Nanobody designs against a HicB-like antitoxin

This site asks a binder to cover a few exposed hydrophobic side chains while accommodating two opposite charges, an acidic helical face and a nearby loop bearing arginines. Any charged group buried along the way loses water and needs a partner in return. The target is the HicB-like antitoxin of toxin-antitoxin system domain-containing protein from Fastidiosibacteraceae, possibly a single domain of it, and the binder is a 115-residue nanobody. All structures and binding outcomes here come from computational prediction, not measurement.

Target sequence: MRGDLMKYNINIQEDSNGEYLVTFPDVPEAVTTVEKLTELHTQAADALVSAFDFYIEDKKPIPIPQNIGVDYITLPVGLAAKVYLYNEWLASNLKKTDIASKIGIAPSNLDRLFNLRYRSKIEAIEQALGAFDKHLDIRVI

Starting nanobody: QVQLQESGGGLVQAGGSLRLSCAVSGITLSTFSMYWYRQAPGKQRELVAIINGGGITRYADSAKGRFTISRDNTKNTVYLQMDNLKPEDTAVYYCNAAYLYTQYWGQGTQVTVSS

A model of the two together, with the target as the first chain:
């Protein structure tokens, strides 16, 4: 079953210090500890981004979740859109300069779209997806 | 005010070692993912290593087996131990702290590896 959102399964295990070890079955490189469960979503999302930064540096596809389990976190929508954009670019085998030229943006602006630490406008992400004949489909659930 | 201050760079012969330090103030070190980047003249900045908020480390292929990132939360300091240095490791090394979209950068420290 494919998920409708970028929901990454998590395993949560309390350690002897009363902190919570958070692991991600779909992204083994992403691990973090959380002191308070109220911080879970943001710290888990950051652990994913930090793991994804190396996928991007290594020019490897970022894992997309295949199944939704009992416990998961949802990537913020802007980050999820950028993950899809990166994977589409990687699958295309096109040079960044060709894409920047095709959609009429500066190369540095394209580099920012592939940097998960920069907040990009959703419209810019969709414009870039257009280079691959793709569009974002938005649903409220 | 958040500050990241790198130190420990310098000139070293090939095969040698250096330990870079990044002293951090104004943020809680264990909350942020800490990165080392480097930039050689005429090249783009490249990711070298990360230690995330949970203490998990990862390395670029060029650094694996030779470099070790670590942190000391009591000193609010991140380290990059660089062993078996090669001339191609010559670069300015930058410390970066990030949490989601929030980022802070150090000024960089020069590492020069002579053959």
């Amino acid at each position: 079953m494919r998920g409708d959102l970028m929901k990454y399964n998590i395993n949560i295990q309390e350690d002897s210090n009363g902190e919570y070890l958070v692991t991600f079955p779909d992204v083994p490189e992403a691990v973090t500890t959380v002191e308070k469960l109220t911080e879970l979503h943001t710290q888990a999302a950051d652990a994913l981004v930090s793991a994804f930064d190396f996928y991007i540096e290594d020019k490897k596809p970022i894992p997309i979740p295949q199944n939704i389990g009992v416990d998961y976190i949802t990537l913020p929508v802007g980050l999820a859109a950028k993950v899809y954009l990166y994977n589409e670019w990687l699958a295309s085998n096109l040079k960044k300069t060709d894409i920047a030229s095709k959609i009429g943006i500066a190369p540095s602006n394209l580099d920012r779209l592939f940097n998960l630490r920069y907040r990009s406008k959703i419209e810019a992400i969709e414009q870039a997806l257009g280079a691959f004949d793709k569009h974002l489909d938005i649903r409220v659930i | 005010q958040v500050q990241l201050q790198e130190s420990g760079g310098g000139l070293v012969q090939a095969g040698g070692s250096l330990r870079l330090s990044c002293a951090v103030s104004g943020i809680t070190l264990s909350t942020f993912s800490m990165y080392w980047y480097r930039q050689a003249p005429g090249k783009q900045r490249e990711l070298v290593a990360i230690i995330n908020g949970g203490g998990i480390t990862r390395y670029a292929d060029s650094a694996k087996g030779r470099f070790t990132i670590s942190r000391d939360n009591t000193k609010n300091t991140v380290y990059l131990q660089m062993d078996n240095l090669k001339p191609e490791d010559t670069a300015v090394y930058y410390c970066n702290a990030a949490y989601l979209y929030t980022q802070y950068w150090g000024q960089g420290t020069q590492v020069t590896v002579s053959s």

Numbering is sequential along each chain rather than by an antibody scheme, and substitutions always refer to the binder. At the start, the binder's CDR3 lies across target T42, D46 and R117. CDR2 meets target E29, V31, S50 and F54, while CDR1 hydrogen-bonds to target D46, D53 and R117.

Design 1. G53S+G54A+Y99L+Y101F is predicted to benefit binding relative to the starting nanobody. In CDR2, two glycines that only graze the target gain small side chains: binder S53 hydrogen-bonds to target Q43, and binder A54 packs against target T32 and T33. In CDR3, L99 keeps the tyrosine's contacts with target T42 and D46 but not Q43, and F101 keeps the same neighbours, target L79, R117, Y118 and R119. The new CDR2 contacts are a plausible source of the gain, though no substitution is tested alone. All four carry forward as the best design so far.

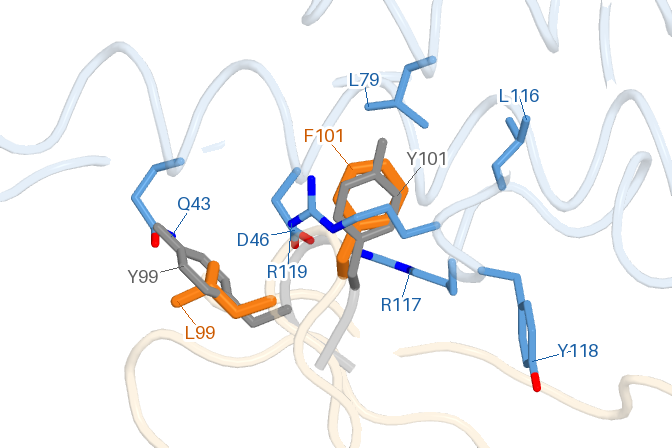
Y101F and Y99L near target Q43, D46, L79 and R117 to R119, with old side chains in gray, new ones in orange and target residues in blue. The close-ups each come from a single predicted structure, whose polar contacts are dashed; the text follows the consensus of the predictions, so the two can differ.

Design 2. T31G+S33T+I56G+F101Y is predicted to bind worse than the best design so far. In CDR1, position 31 still only brushes target Q43, and T33 retains the serine's hydrogen bond to target D46. Removing the CDR2 isoleucine gives up packing on target V31, while Y101 loses target L79 and binder Y35 stops packing on target D53. The lost hydrophobic contact may explain the decline, but the four effects are entangled. None is kept.

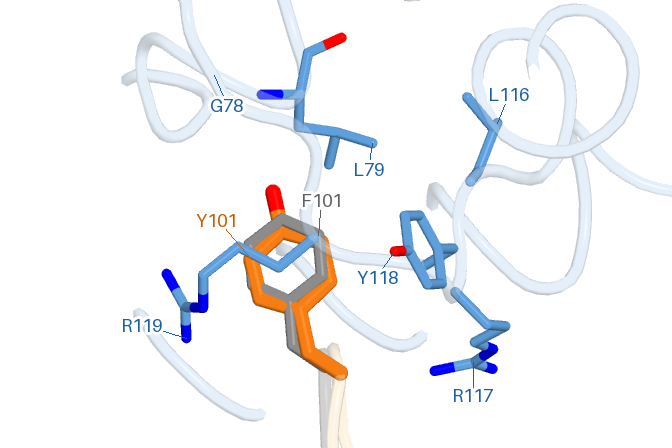
F101Y with target G78, L79 and L116 to R119.

Design 3. The T31G variant is expected to bind about as well as the best design so far. The threonine hardly meets target Q43, and the glycine makes a backbone hydrogen bond to it with no apparent net benefit. This suggests that design 2 suffers mainly from its other substitutions. T31 stays.

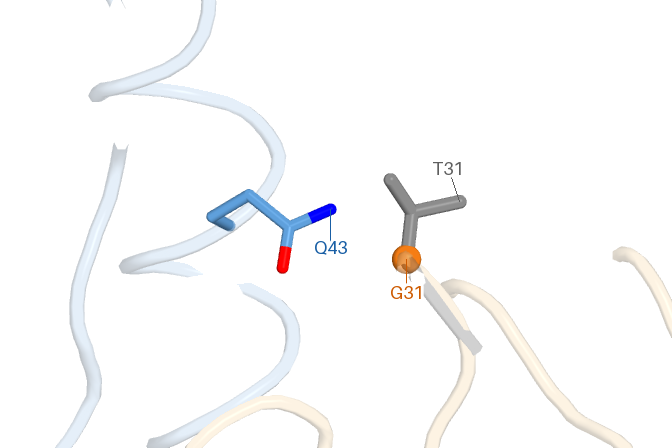
T31G beside target Q43.

Design 4. With T31Y+I50E+N52T+L100M, binding is expected to fall far below that of the best design so far. Binder Y31 gains contacts with target E39 and Q43, and E50 hydrogen-bonds to target S50 while still touching F54. However, T52 loses the asparagine's hydrogen bond to the backbone of target V31, and M100 loses the leucine's packing on target T42. Placing a carboxylate against a phenylalanine on an acidic face may also be costly. New hydrogen bonds evidently do not ensure a better prediction, and the set is dropped.

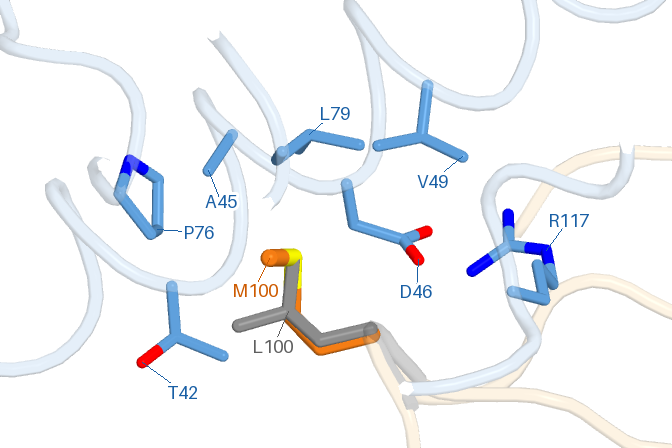
L100M with target T42, A45, D46, V49, P76, L79 and R117.

Design 5. For Y35S+L100E, we'd expect much weaker binding than for the best design so far. The variant has no reliably modelled position on the target, so only the old contacts can be read. Binder Y35 in CDR1 bridges target D53 and R117, a reach that serine lacks. Binder L100 packs on target T42, A45 and D46, where a glutamate would bring one acid against another. Either change could be responsible, and neither is kept.

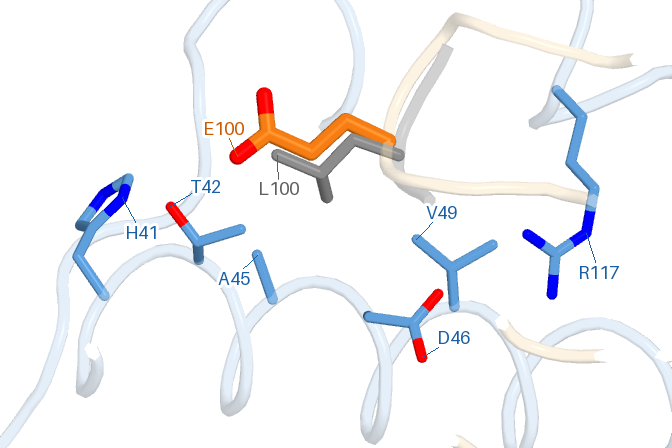
L100E with target H41, T42, A45, D46, V49 and R117.

Design 6. With F101H+Q103D, the binder is predicted to grip less well than the best design so far. In CDR3, H101 hydrogen-bonds to the backbone of target L116 and R117 but loses the phenylalanine's packing on L79 and Y118. Binder Q103 packs on target R117 and bonds to its backbone, whereas the shorter D103 scarcely reaches it. Opposite charge seems a poor substitute for close fit here, and the pair is set aside.

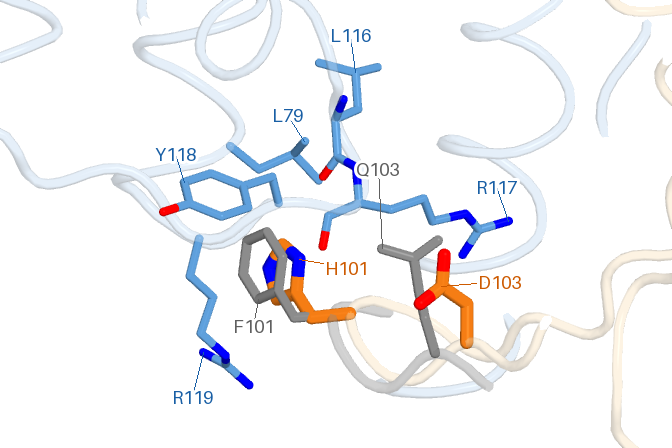
F101H and Q103D with target L79 and L116 to R119.

Design 7. I50G+T102D is predicted to improve binding over the best design so far. Glycine at this CDR2 position gives up nearly all the isoleucine's packing on target S50 and F54. Binder Y35 now hydrogen-bonds to target S50 and packs on F54, leaving D53. Framework Q44 gains a hydrogen bond to target D111, and binder F101 loses target Y118. Removing bulk may let the nanobody settle differently, but T102D could also contribute, although neither residue at that CDR3 position makes steady target contact. Both carry forward.

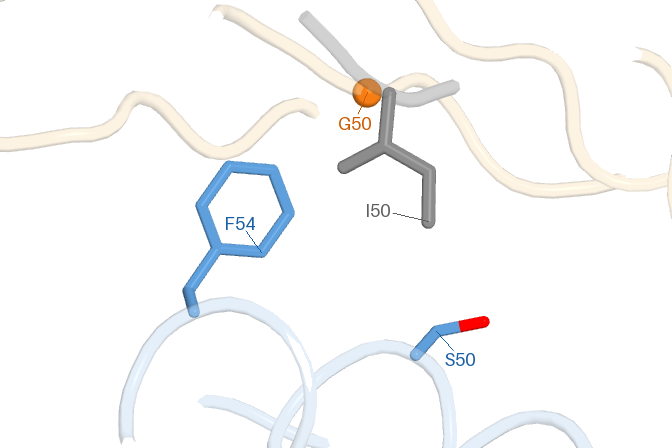
I50G beside target S50 and F54.

Design 8. S33G is predicted to bind better than the best design so far. It removes a CDR1 hydrogen bond to target D46, and the glycine has no consistent contact. Binder Y35 also stops packing on target F54 and R117. These losses do not explain the gain, which might come from backbone freedom or relief of crowding. S33G is carried forward.

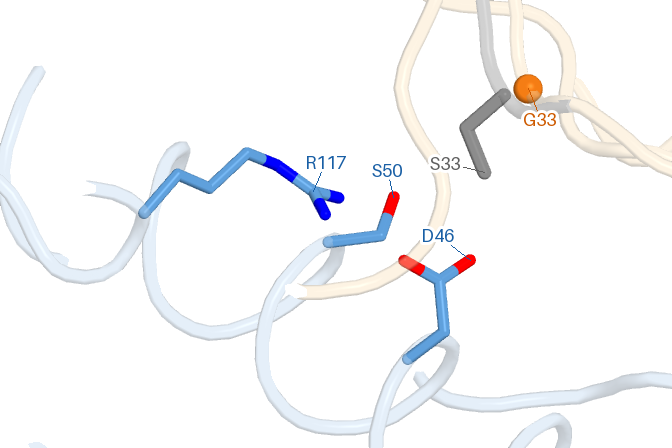
S33G with target D46, S50 and R117.

Design 9. The T31N+S53Q+R58N+A98E variant is predicted to bind less tightly than the best design so far. Binder N31 remains peripheral, and Q53 adds a hydrogen bond to target D46 while keeping the one to Q43. In CDR2, N58 retains target F54 but loses the arginine's contact with E29. In CDR3, E98 still packs on target R117 and forms a salt bridge with it, yet also sits close to target D53. That repulsion and the lost E29 contact may outweigh the additions. None is kept.

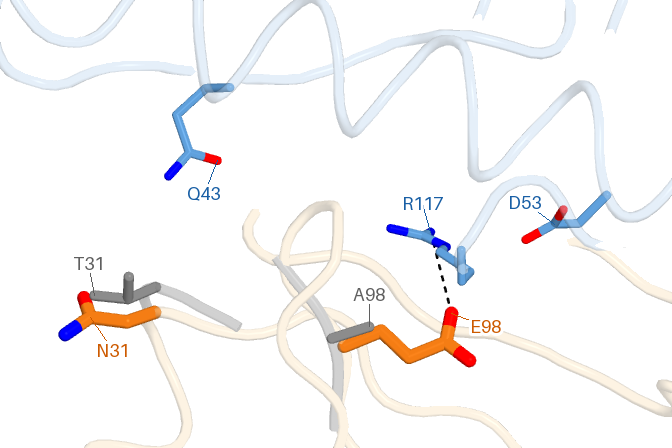
A98E and T31N with target Q43, D53 and R117.

Design 10. Once N52T+R58Y is introduced, binding is expected to decrease relative to the best design so far. Binder Y58 keeps the arginine's contacts with target E29 and F54, adds S50 and A51, and hydrogen-bonds to the E29 backbone. As in design 4, binder T52 loses the bond to the backbone of target V31, perhaps because threonine is too short to replace the amide. The pair is dropped.

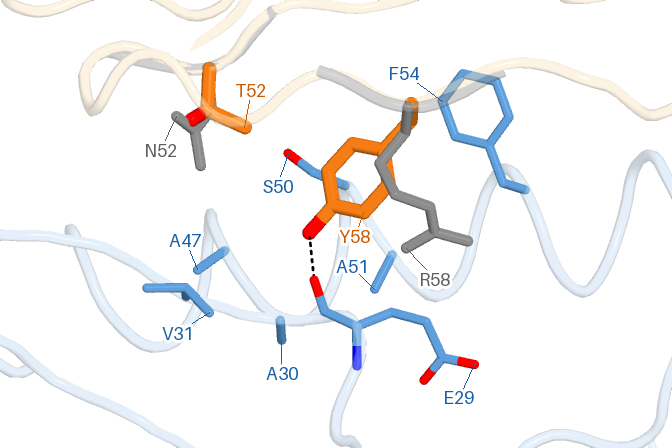
R58Y and N52T with target E29 to V31, A47, S50, A51 and F54.

Design 11. For L100D, we'd expect weaker binding than for the best design so far. The backbone hydrogen bonds to target D46 and R117 survive, but packing on target A45 disappears, and neighbouring binder L99 loses target T42. This isolated substitution suggests that the side chain matters too: aspartate removes hydrophobic surface and puts negative charge near target D46. L100 stays.

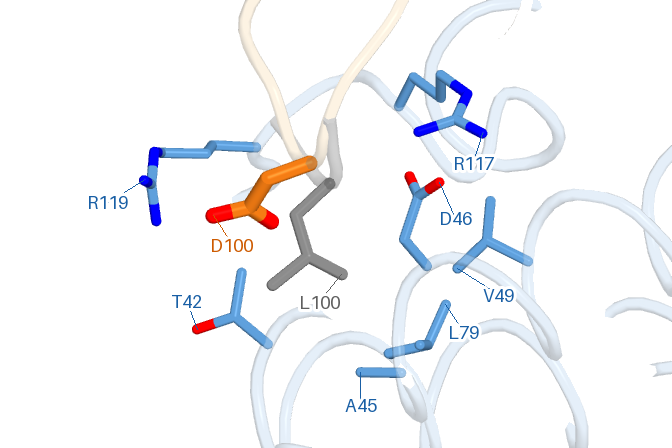
L100D with target T42, A45, D46, V49, L79, R117 and R119.

Design 12. With R58Y, the binder is predicted to hold the target about as well as the best design so far. The ring again adds packing on target S50 and A51 and a hydrogen bond to the E29 backbone, without a net gain. This points to N52T as the liability in design 10. R58 stays.

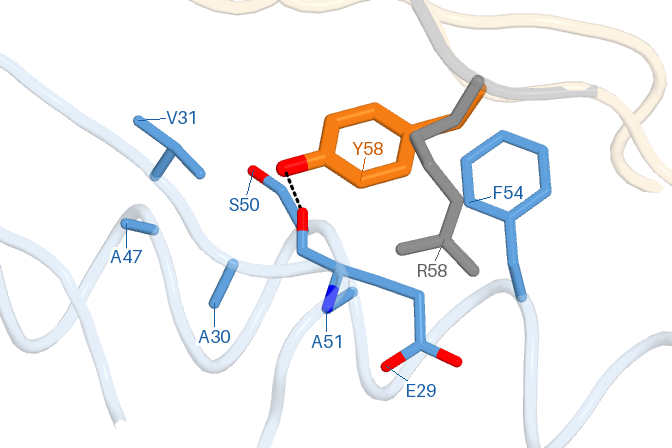
R58Y with target E29 to V31, A47, S50, A51 and F54.

Design 13. R58K is predicted to be neutral for binding relative to the best design so far. Lysine preserves the positive charge and the packing on target E29 and F54, adding contact with A51 and a bond to the E29 backbone. Its long chain apparently serves as well as arginine's, and it is not adopted.

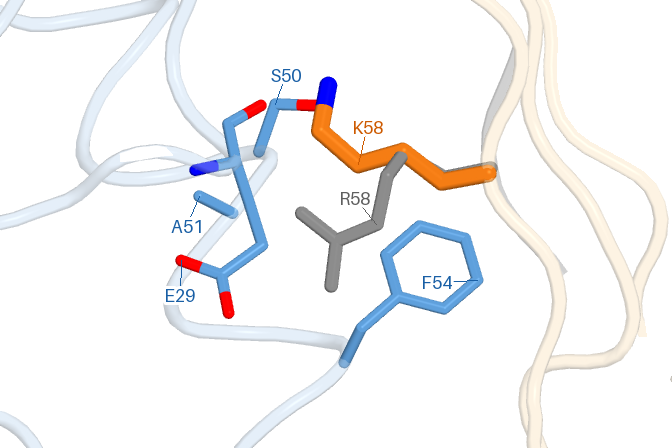
R58K with target E29, S50, A51 and F54.

Design 14. A98P+L99Y is predicted to bind far worse than the best design so far. No dependable bound arrangement emerges. Before the change, binder A98 packs on target R117, and L99 on target T42 and D46. Tyrosine occupies position 99 in the starting complex, so suspicion falls on proline, which could distort CDR3 close to the backbone bonds of L100. This is not tested separately, and both are discarded.

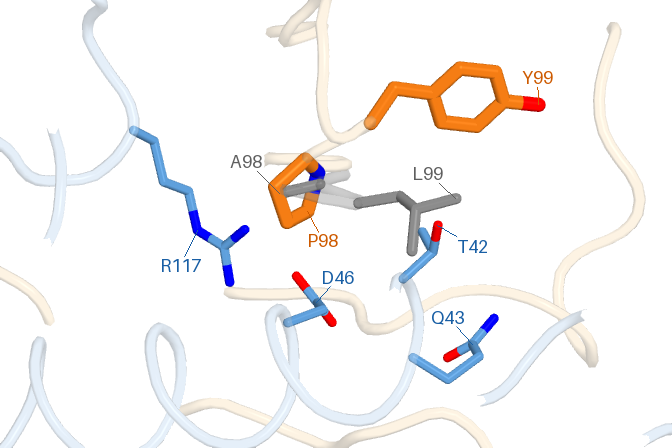
L99Y and A98P, with the variant laid onto the earlier design's pose, beside target T42, Q43, D46 and R117.

Design 15. The R58F variant is expected to bind about as well as the best design so far. Phenylalanine keeps the arginine's contacts with target E29 and F54 and adds S50 and A51, with no hydrogen bond. Neither a charge nor a hydroxyl therefore appears necessary at this position. R58 is retained.

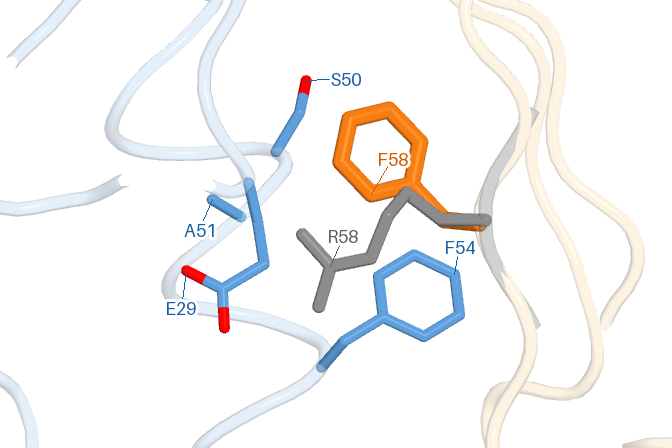
R58F with target E29, S50, A51 and F54.

The best design overall is design 8, which carries S33G+I50G+G53S+G54A+Y99L+Y101F+T102D. It is predicted to bind far better than the starting nanobody, with a confidently modelled interface.

Final nanobody: QVQLQESGGGLVQAGGSLRLSCAVSGITLSTFGMYWYRQAPGKQRELVAGINSAGITRYADSAKGRFTISRDNTKNTVYLQMDNLKPEDTAVYYCNAALLFDQYWGQGTQVTVSS

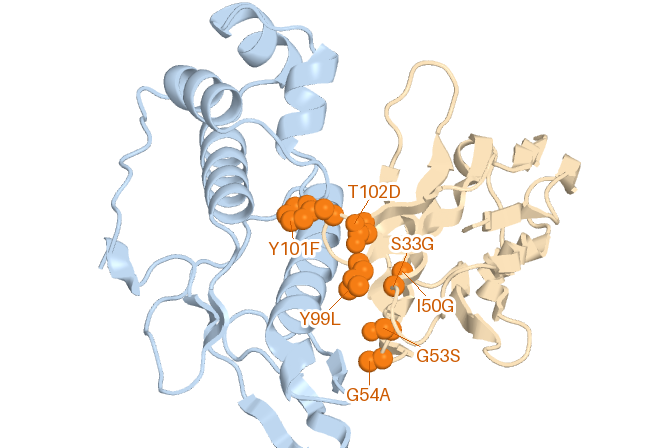
The final complex, with the target in pale blue, the binder in pale orange and side chains that differ from the start as orange spheres.

The predictions favor a binder whose CDR3 lays uncharged side chains across the target helix and arginine loop. Binder L99 and L100 cover target T42, A45 and D46, with the L100 backbone bonding to D46 and R117, while A98, F101 and Q103 pack on target R117. Binder Y35 links target S50 and R117. In CDR2, they favor N52 for the backbone of target V31, I56 against that same residue, and small S53 and A54 beside target Q43, T32 and T33. Glycine is favored at binder position 33 and, together with D102, at position 50. Position 58 accepts a long or aromatic side chain spanning target E29 and F54.

The clearest things to avoid are aspartate at binder position 100 and threonine at 52. Acids at 50, 98 and 103, proline at 98, serine at 35, glycine at 56 and histidine at 101 are also suspect, though each appears only in combination. Across these predictions, an added hydrogen bond or salt bridge is not enough reason to keep a substitution.